Client: The target is a fibronectin type-III domain of human receptor-type tyrosine-protein phosphatase beta.

Target sequence: VPSSVSGVTVNNSGRNDYLSVSWLLAPGDVDNYEVTLSHDGKVVQSLVIAKSVRECSFSSLTPGRLYTVTITTRSGKYENHSFSQERT

Starting minibinder: QFLVDIEFNRKAQRPDPRRFAAVRREYDGKEYRGNRIRFPPAPSKDRIRIRITLEASSERRARISALVFSVMRFGLSPHGLLRTEARRLN

The predicted pose of the binder on its target:
């Protein structure tokens, strides 16, 4: 089972329609990351991110919403998850 | 629609014997933000079982949505997650 990522930071960079996400790479053998943005318990966007990348961003978001960011670390058939929240 | 079945390790949760009962009392059988919530009997006393019916575009997204909902809304520790399984409802 892969380790989850640590050091997750979600920042709106002073904007009401944008979120920037960064993390520390998970140790071990990672295939990729999937970064999922959810609002009110529903996934609104997701991005599959290469194993060597530690950041991504989401734009065109609805202002004033509390979004939950889930980073899924995937290795073979195994997954692990980290969570963070930020308001736009 | 998907039905997502989730199990958590009870020992990984805060040791408050009444906390889960309060969560179950508040949410069992309710619909919240389009999510229909049930707390079926767990397979053992060391587990918490949750069943959420929700709209999602894929099985993977359904699993993540239900997991996020459980962690954030019910206050369950993701450290204790044991199983997440989803199936499509016709």
């Amino acid at each position: 089972v892969p380790s989850s990522v640590s050091g997750v930071t979600v920042n709106n960079s002073g904007r009401n329609d944008y979120l920037s996400v960064s993390w520390l790479l998970a140790p071990g053998d990672v295939d990729n990351y999937e970064v999922t943005l959810s609002h009110d318990g529903k996934v609104v966007q997701s991005l599959v991110i290469a194993k060597s990348v530690r950041e991504c961003s989401f734009s065109s978001l609805t202002p004033g919403r509390l979004y939950t960011v889930t980073i899924t670390t995937r290795s073979g058939k195994y997954e692990n998850h980290s969570f963070s929240q930020e308001r736009t | 629609q998907f039905l997502v079945d989730i199990e958590f390790n009870r020992k990984a949760q805060r040791p408050d014997p009444r906390r889960f009962a309060a969560v179950r009392r508040e949410y069992d059988g309710k619909e919240y933000r389009g999510n229909r919530i049930r707390f079926p009997p767990a397979p053992s006393k060391d587990r918490i079982r949750i069943r959420i019916t929700l709209e999602a575009s894929s099985e993977r997204r359904a699993r993540i949505s239900a997991l996020v909902f459980s962690v954030m809304r019910f206050g369950l520790s993701p450290h204790g997650l044991l199983r997440t399984e989803a199936r499509r409802l016709n």

Consultant: Every structure and outcome here comes from comparing computed models, and none from measurement.

Client: What does p.Pro78Phe do to the binder?

Consultant: Pro78 sits in a loop, with no assignable contacts because the starting design has no reliable placement on the target. Predicted binding is unchanged and remains poor. The variant cannot be placed either, so the start remains the baseline.

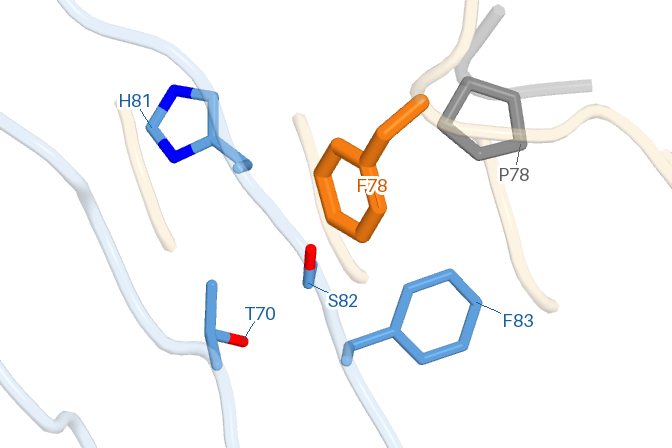
Binder mutation p.Pro78Phe, with the old side chain gray, the new one orange, and target Thr70, His81, Ser82 and Phe83 blue. Each close-up shows one of several predicted models, with close polar atoms joined by dashes; the text counts only contacts that most of the models share.

Client: And p.Thr84Lys?

Consultant: Thr84, on the binder's fifth strand, likewise has no defined partner. Predicted binding is improved. Lys84 forms a salt bridge with target Glu79, and both rests against and hydrogen-bonds to target His81. Lysine's reach and positive charge probably supply an anchor that threonine cannot. This becomes the baseline.

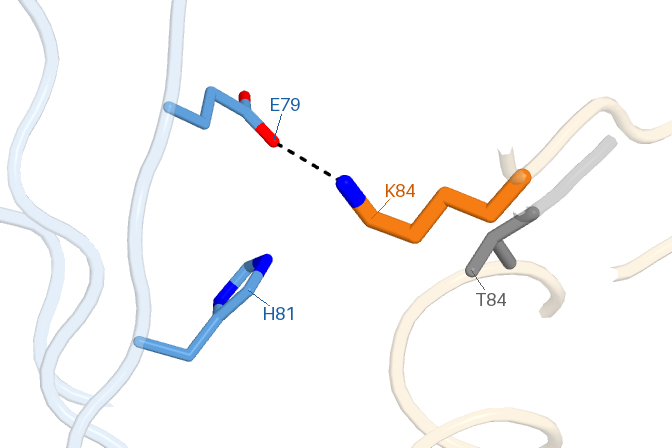
Mutation p.Thr84Lys beside target Glu79 and His81.

Client: What about p.Arg24Leu + p.Ser70Asp + p.Leu81Arg?

Consultant: Binder Arg24 in helix 1 and Ser70 in helix 2 make no lasting target contact, while loop residue Leu81 grazes target His81. Predicted binding is essentially unchanged. None of the replacements engages the target, which may explain why. The baseline stays.

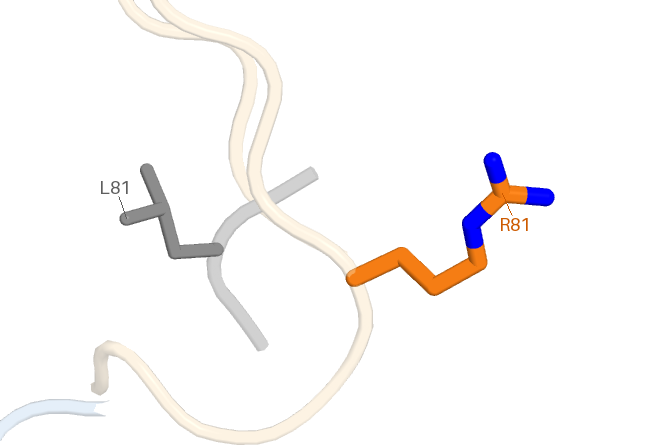
Mutation p.Leu81Arg, with the old binder overlaid on the new pose.

Client: How does p.Ser65Thr fare?

Consultant: Binder Ser65, in helix 2, hydrogen-bonds to the backbone of target Val43. The mutation is predicted to weaken binding and is dropped. The binder loses its defined placement. Threonine keeps the hydroxyl, so its extra methyl group may crowd a tight spot.

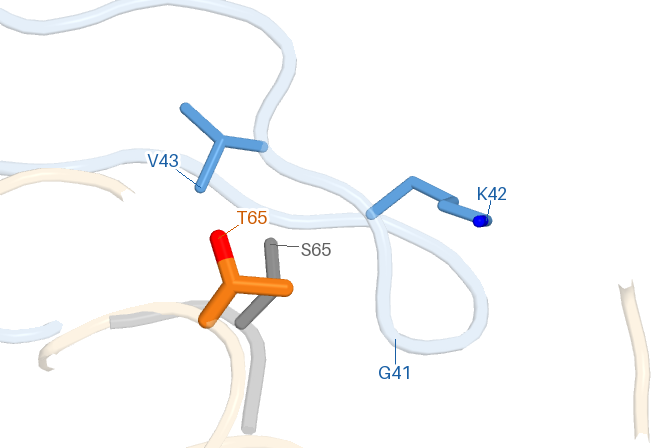
Mutation p.Ser65Thr near target Gly41, Lys42 and Val43.

Client: And p.Arg33Asp + p.Arg60Tyr + p.Met72Ser?

Consultant: Binder loop residue Arg33 forms a salt bridge with target Asp40. In helix 2, Arg60 pairs with target Glu34, though near the like-charged target Arg74, and Met72 lies against target Phe83 and Gln85. Predicted binding is weaker, so the set is discarded. No dependable complex emerges. Losing both salt bridges and a hydrophobic contact is a plausible cause, but the effects cannot be separated.

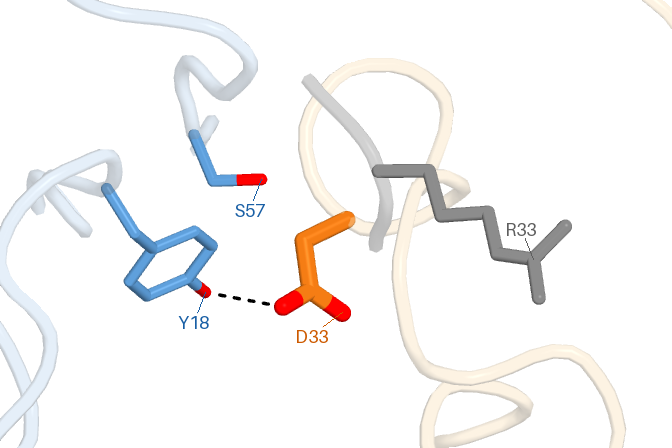
Mutation p.Arg33Asp with target Tyr18 and Ser57, the old binder overlaid on the new pose.

Client: What happens with p.Asn35Lys + p.Arg61Ala + p.Lys84Arg?

Consultant: Binder Asn35, on strand 3, hydrogen-bonds to target Lys42; Arg61, in helix 2, leans on target Val43; and Lys84 holds target Glu79 and His81. This variant is expected to be a weaker binder and is not kept. Its position becomes uncertain. The new lysine might repel target Lys42, alanine offers less surface, and arginine may fit differently despite keeping the charge.

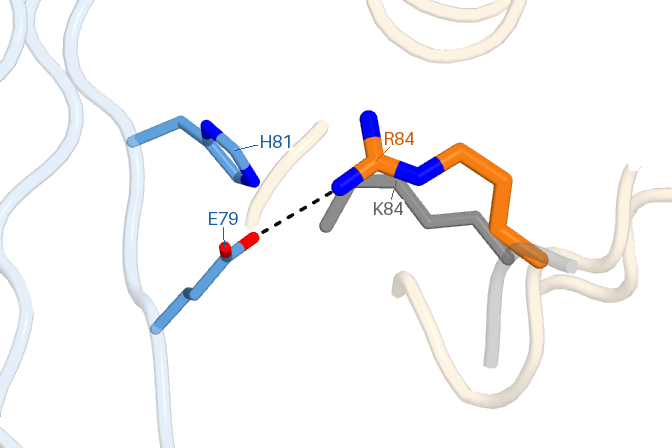
Mutation p.Lys84Arg beside target Glu79 and His81.

Client: What of p.Arg33Asn + p.Ile64Thr + p.Leu67Ser?

Consultant: Binder Arg33 pairs with target Asp40. In helix 2, Ile64 covers target Thr36 and Val43, and Leu67 meets target His81 and Phe83. The combination is expected to hurt, and the baseline stands. The model no longer settles on an arrangement, perhaps because smaller polar residues give up both a charge pair and nonpolar cover over the target's strands.

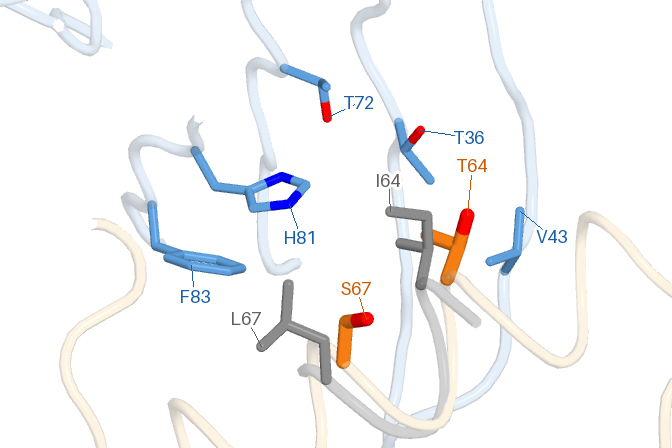
Mutations p.Ile64Thr + p.Leu67Ser with target Thr36, Val43, Thr72, His81 and Phe83.

Client: And p.Leu81His?

Consultant: Binder Leu81 only brushes target His81. Predicted binding is about the same, so leucine stays. The new histidine makes equally marginal contact, suggesting that this loop position contributes little.

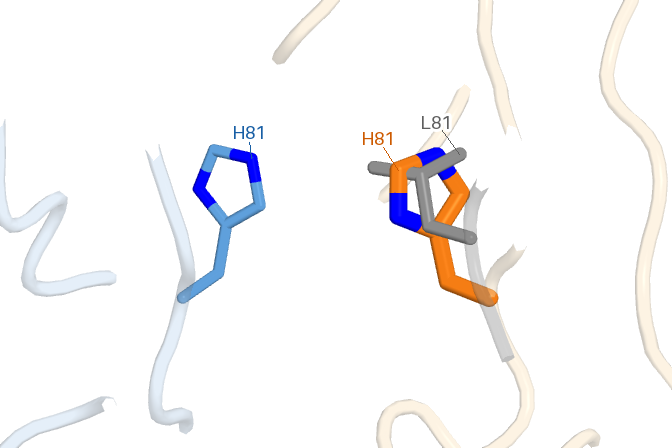
Binder mutation p.Leu81His beside target His81.

Client: How about p.Ser65His + p.Leu67Gln + p.Lys84Phe?

Consultant: Binder Ser65 bonds to the target's Val43 backbone, Leu67 contacts target His81 and Phe83, and Lys84 engages target Glu79 and His81. Predicted binding is reduced, and the set is dropped. No new contacts can be trusted. Crowding at 65, polarity at 67 and the lost charge at 84 could each contribute.

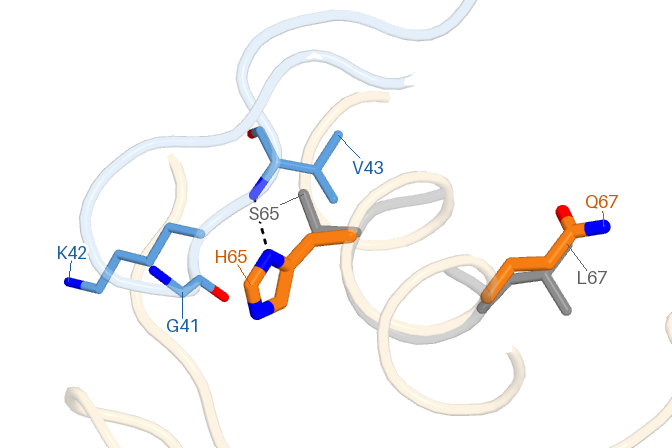
Mutations p.Ser65His + p.Leu67Gln with target Gly41, Lys42 and Val43, the old binder overlaid on the new pose.

Client: And p.Arg19Asp + p.Leu54Phe + p.Leu67Phe?

Consultant: Binder Arg19, in helix 1, has no regular target partner; Leu54, on strand 4, skims target Lys42; and Leu67 adjoins target His81 and Phe83. These mutations are predicted to weaken binding and are left behind. The complex is again poorly defined. Phenylalanine may be too bulky at 67, although either accompanying mutation could be responsible.

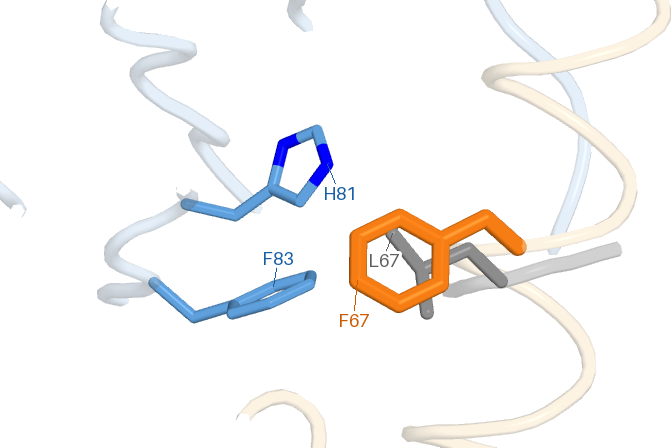
Mutation p.Leu67Phe beside target His81 and Phe83.

Client: What does p.Arg61His + p.Ser65Ala + p.Val68Ala do?

Consultant: All lie in binder helix 2, where Arg61 touches target Val43, Ser65 bonds to that residue's backbone, and Val68 meets target Thr68. Predicted binding is far stronger, making this the baseline. His61 retains the contact with target Val43, Ala65 sits against target Gly41, and Ala68 meets target Phe83. Elsewhere, binder Asn35 gains a hydrogen bond to the backbone of target Asp40, Phe69 contacts that same residue, and Ile64 reaches target Thr70. Smaller side chains probably let the helix seat more snugly, though no single mutation can take the credit.

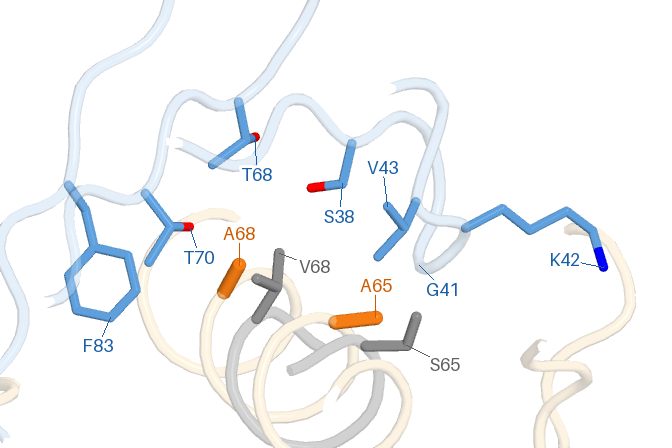
Mutations p.Val68Ala + p.Ser65Ala with target Ser38, Gly41, Lys42, Val43, Thr68, Thr70 and Phe83.

Client: And p.Glu26Arg + p.Pro41Ala + p.Ser58Ala?

Consultant: Binder Glu26 is in helix 1, Pro41 and Ser58 are in loops, and none consistently touches the target. Predicted binding is greatly reduced, so the baseline holds. The variant has no credible placement. Contacts do not explain this; an effect on the binder's own fold is possible.

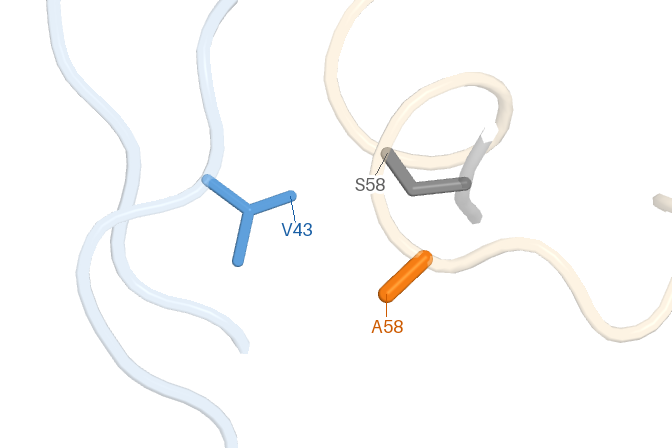
Mutation p.Ser58Ala with target Val43, the old binder overlaid on the new pose.

Client: What about p.Ser57Asp + p.Ala68Val + p.Leu81Arg?

Consultant: Binder loop residues Ser57 and Leu81 have no stable target contact in this baseline, while Ala68 touches target Phe83. Predicted binding is slightly weaker, and the set is not adopted. Asp57 and Arg81 stay unengaged, and Val68 contacts target Thr68 and Phe83. Binder His61 gains a hydrogen bond to target Ser46 and Met72 meets target Phe83, but Arg63 nears the like-charged target Arg74. Binder Arg33 loses its packing against target Asp40, Asn35 its backbone bond there, and Ala65 its contact with target Gly41. The larger valine may tilt the binder away from that target loop.

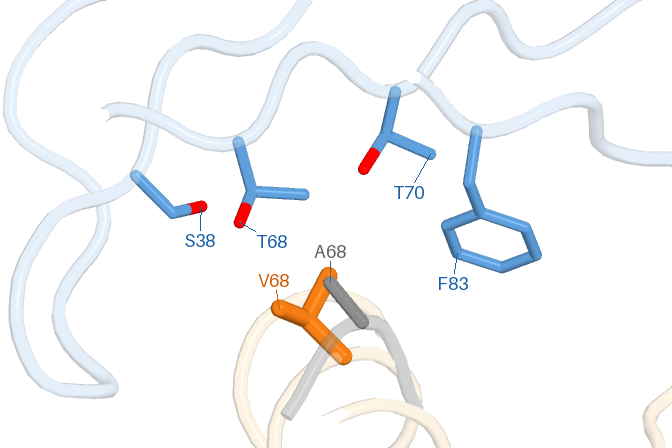
Mutation p.Ala68Val among target Ser38, Thr68, Thr70 and Phe83.

Client: And p.Phe20Leu?

Consultant: Phe20, in binder helix 1, lacks a persistent target contact. Predicted binding is effectively unchanged, so phenylalanine stays. Leu20 is also unengaged. Binder Arg60 picks up contact with target Arg74 and a salt bridge to target Glu79, and Met72 meets target Phe83, without evident benefit.

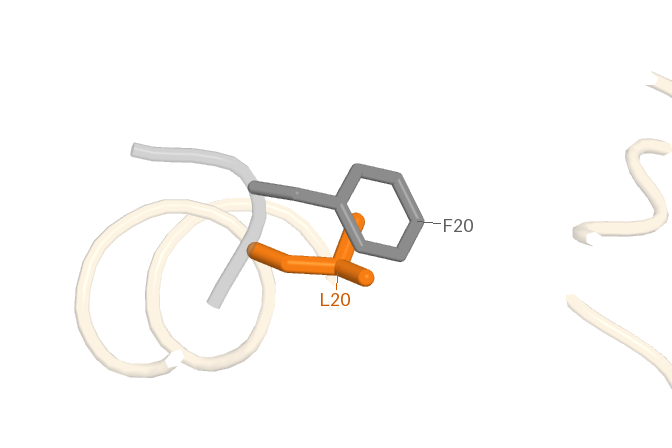
Close-up of binder mutation p.Phe20Leu.

Client: How does p.Arg24Leu + p.Pro41Ala + p.Ser58Ala fare?

Consultant: Neither Arg24 in binder helix 1 nor the loop residues Pro41 and Ser58 hold on to the target. Predicted binding is improved, and this becomes the baseline. The replacements make no lasting contacts either, but binder Arg60 now lies against target Glu34, and Arg63 forms a salt bridge with target Glu79 while approaching target Arg74. The benefit is presumably indirect. Both alanines also appeared with p.Glu26Arg, making that mutation the likeliest cause of the earlier loss.

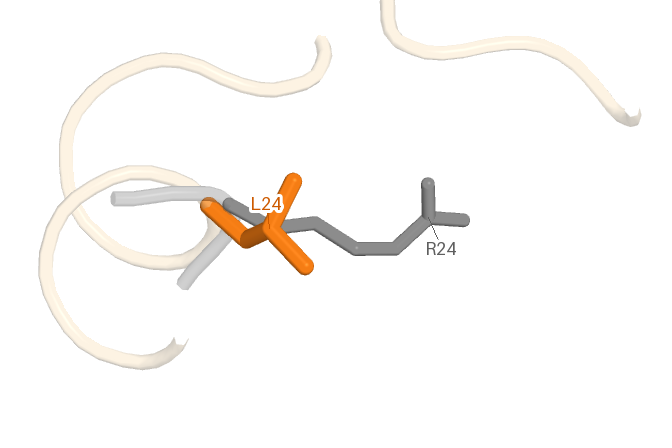
Close-up of binder mutation p.Arg24Leu.

Client: Which design comes out best overall?

Consultant: The one carrying p.Arg24Leu + p.Pro41Ala + p.Ser58Ala + p.Arg61His + p.Ser65Ala + p.Val68Ala + p.Thr84Lys. It is expected to be a far stronger binder than the start, with moderate confidence in its modelled interface.

Final sequence: QFLVDIEFNRKAQRPDPRRFAAVLREYDGKEYRGNRIRFPAAPSKDRIRIRITLEASAERHARIAALAFSVMRFGLSPHGLLRKEARRLN

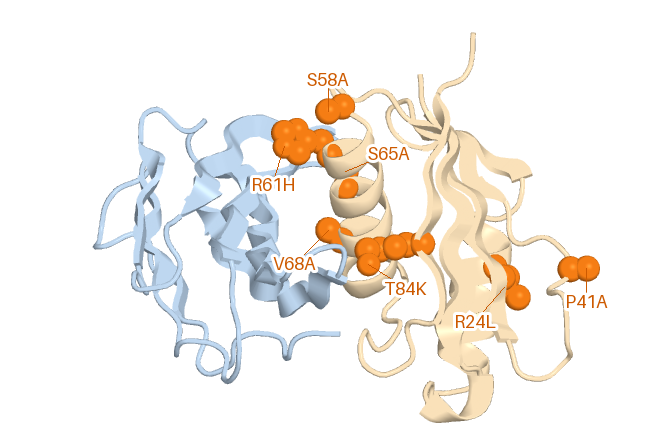
The final complex, with the target pale blue, the binder pale orange, and side chains that differ from the start as orange spheres.

Client: So what does this target want from a binder?

Consultant: The predictions favor a helix lying closely across the target's strands. Hydrophobic binder Ile64 covers target Thr36 and Thr70, while binder Leu67, Val71, Met72 and Pro78 surround target Phe83. Small residues are favored at binder positions 65 and 68, alongside His61, which hydrogen-bonds to target Glu34, although these arrived together.

Around that core, the predictions favor positive side chains facing the target's acids: binder Lys84 and Arg63 at target Glu79, binder Arg60 at target Glu34, and binder Arg33 and Arg73 at target Asp40, whose backbone also bonds to binder Asn35. Only Lys84 has its benefit isolated.

They argue against threonine at binder position 65 and, less certainly because the mutations were combined, against added bulk at 65, 67 or 68, polar replacements in the hydrophobic core, removing those positive charges, and reversing the charge of binder Glu26.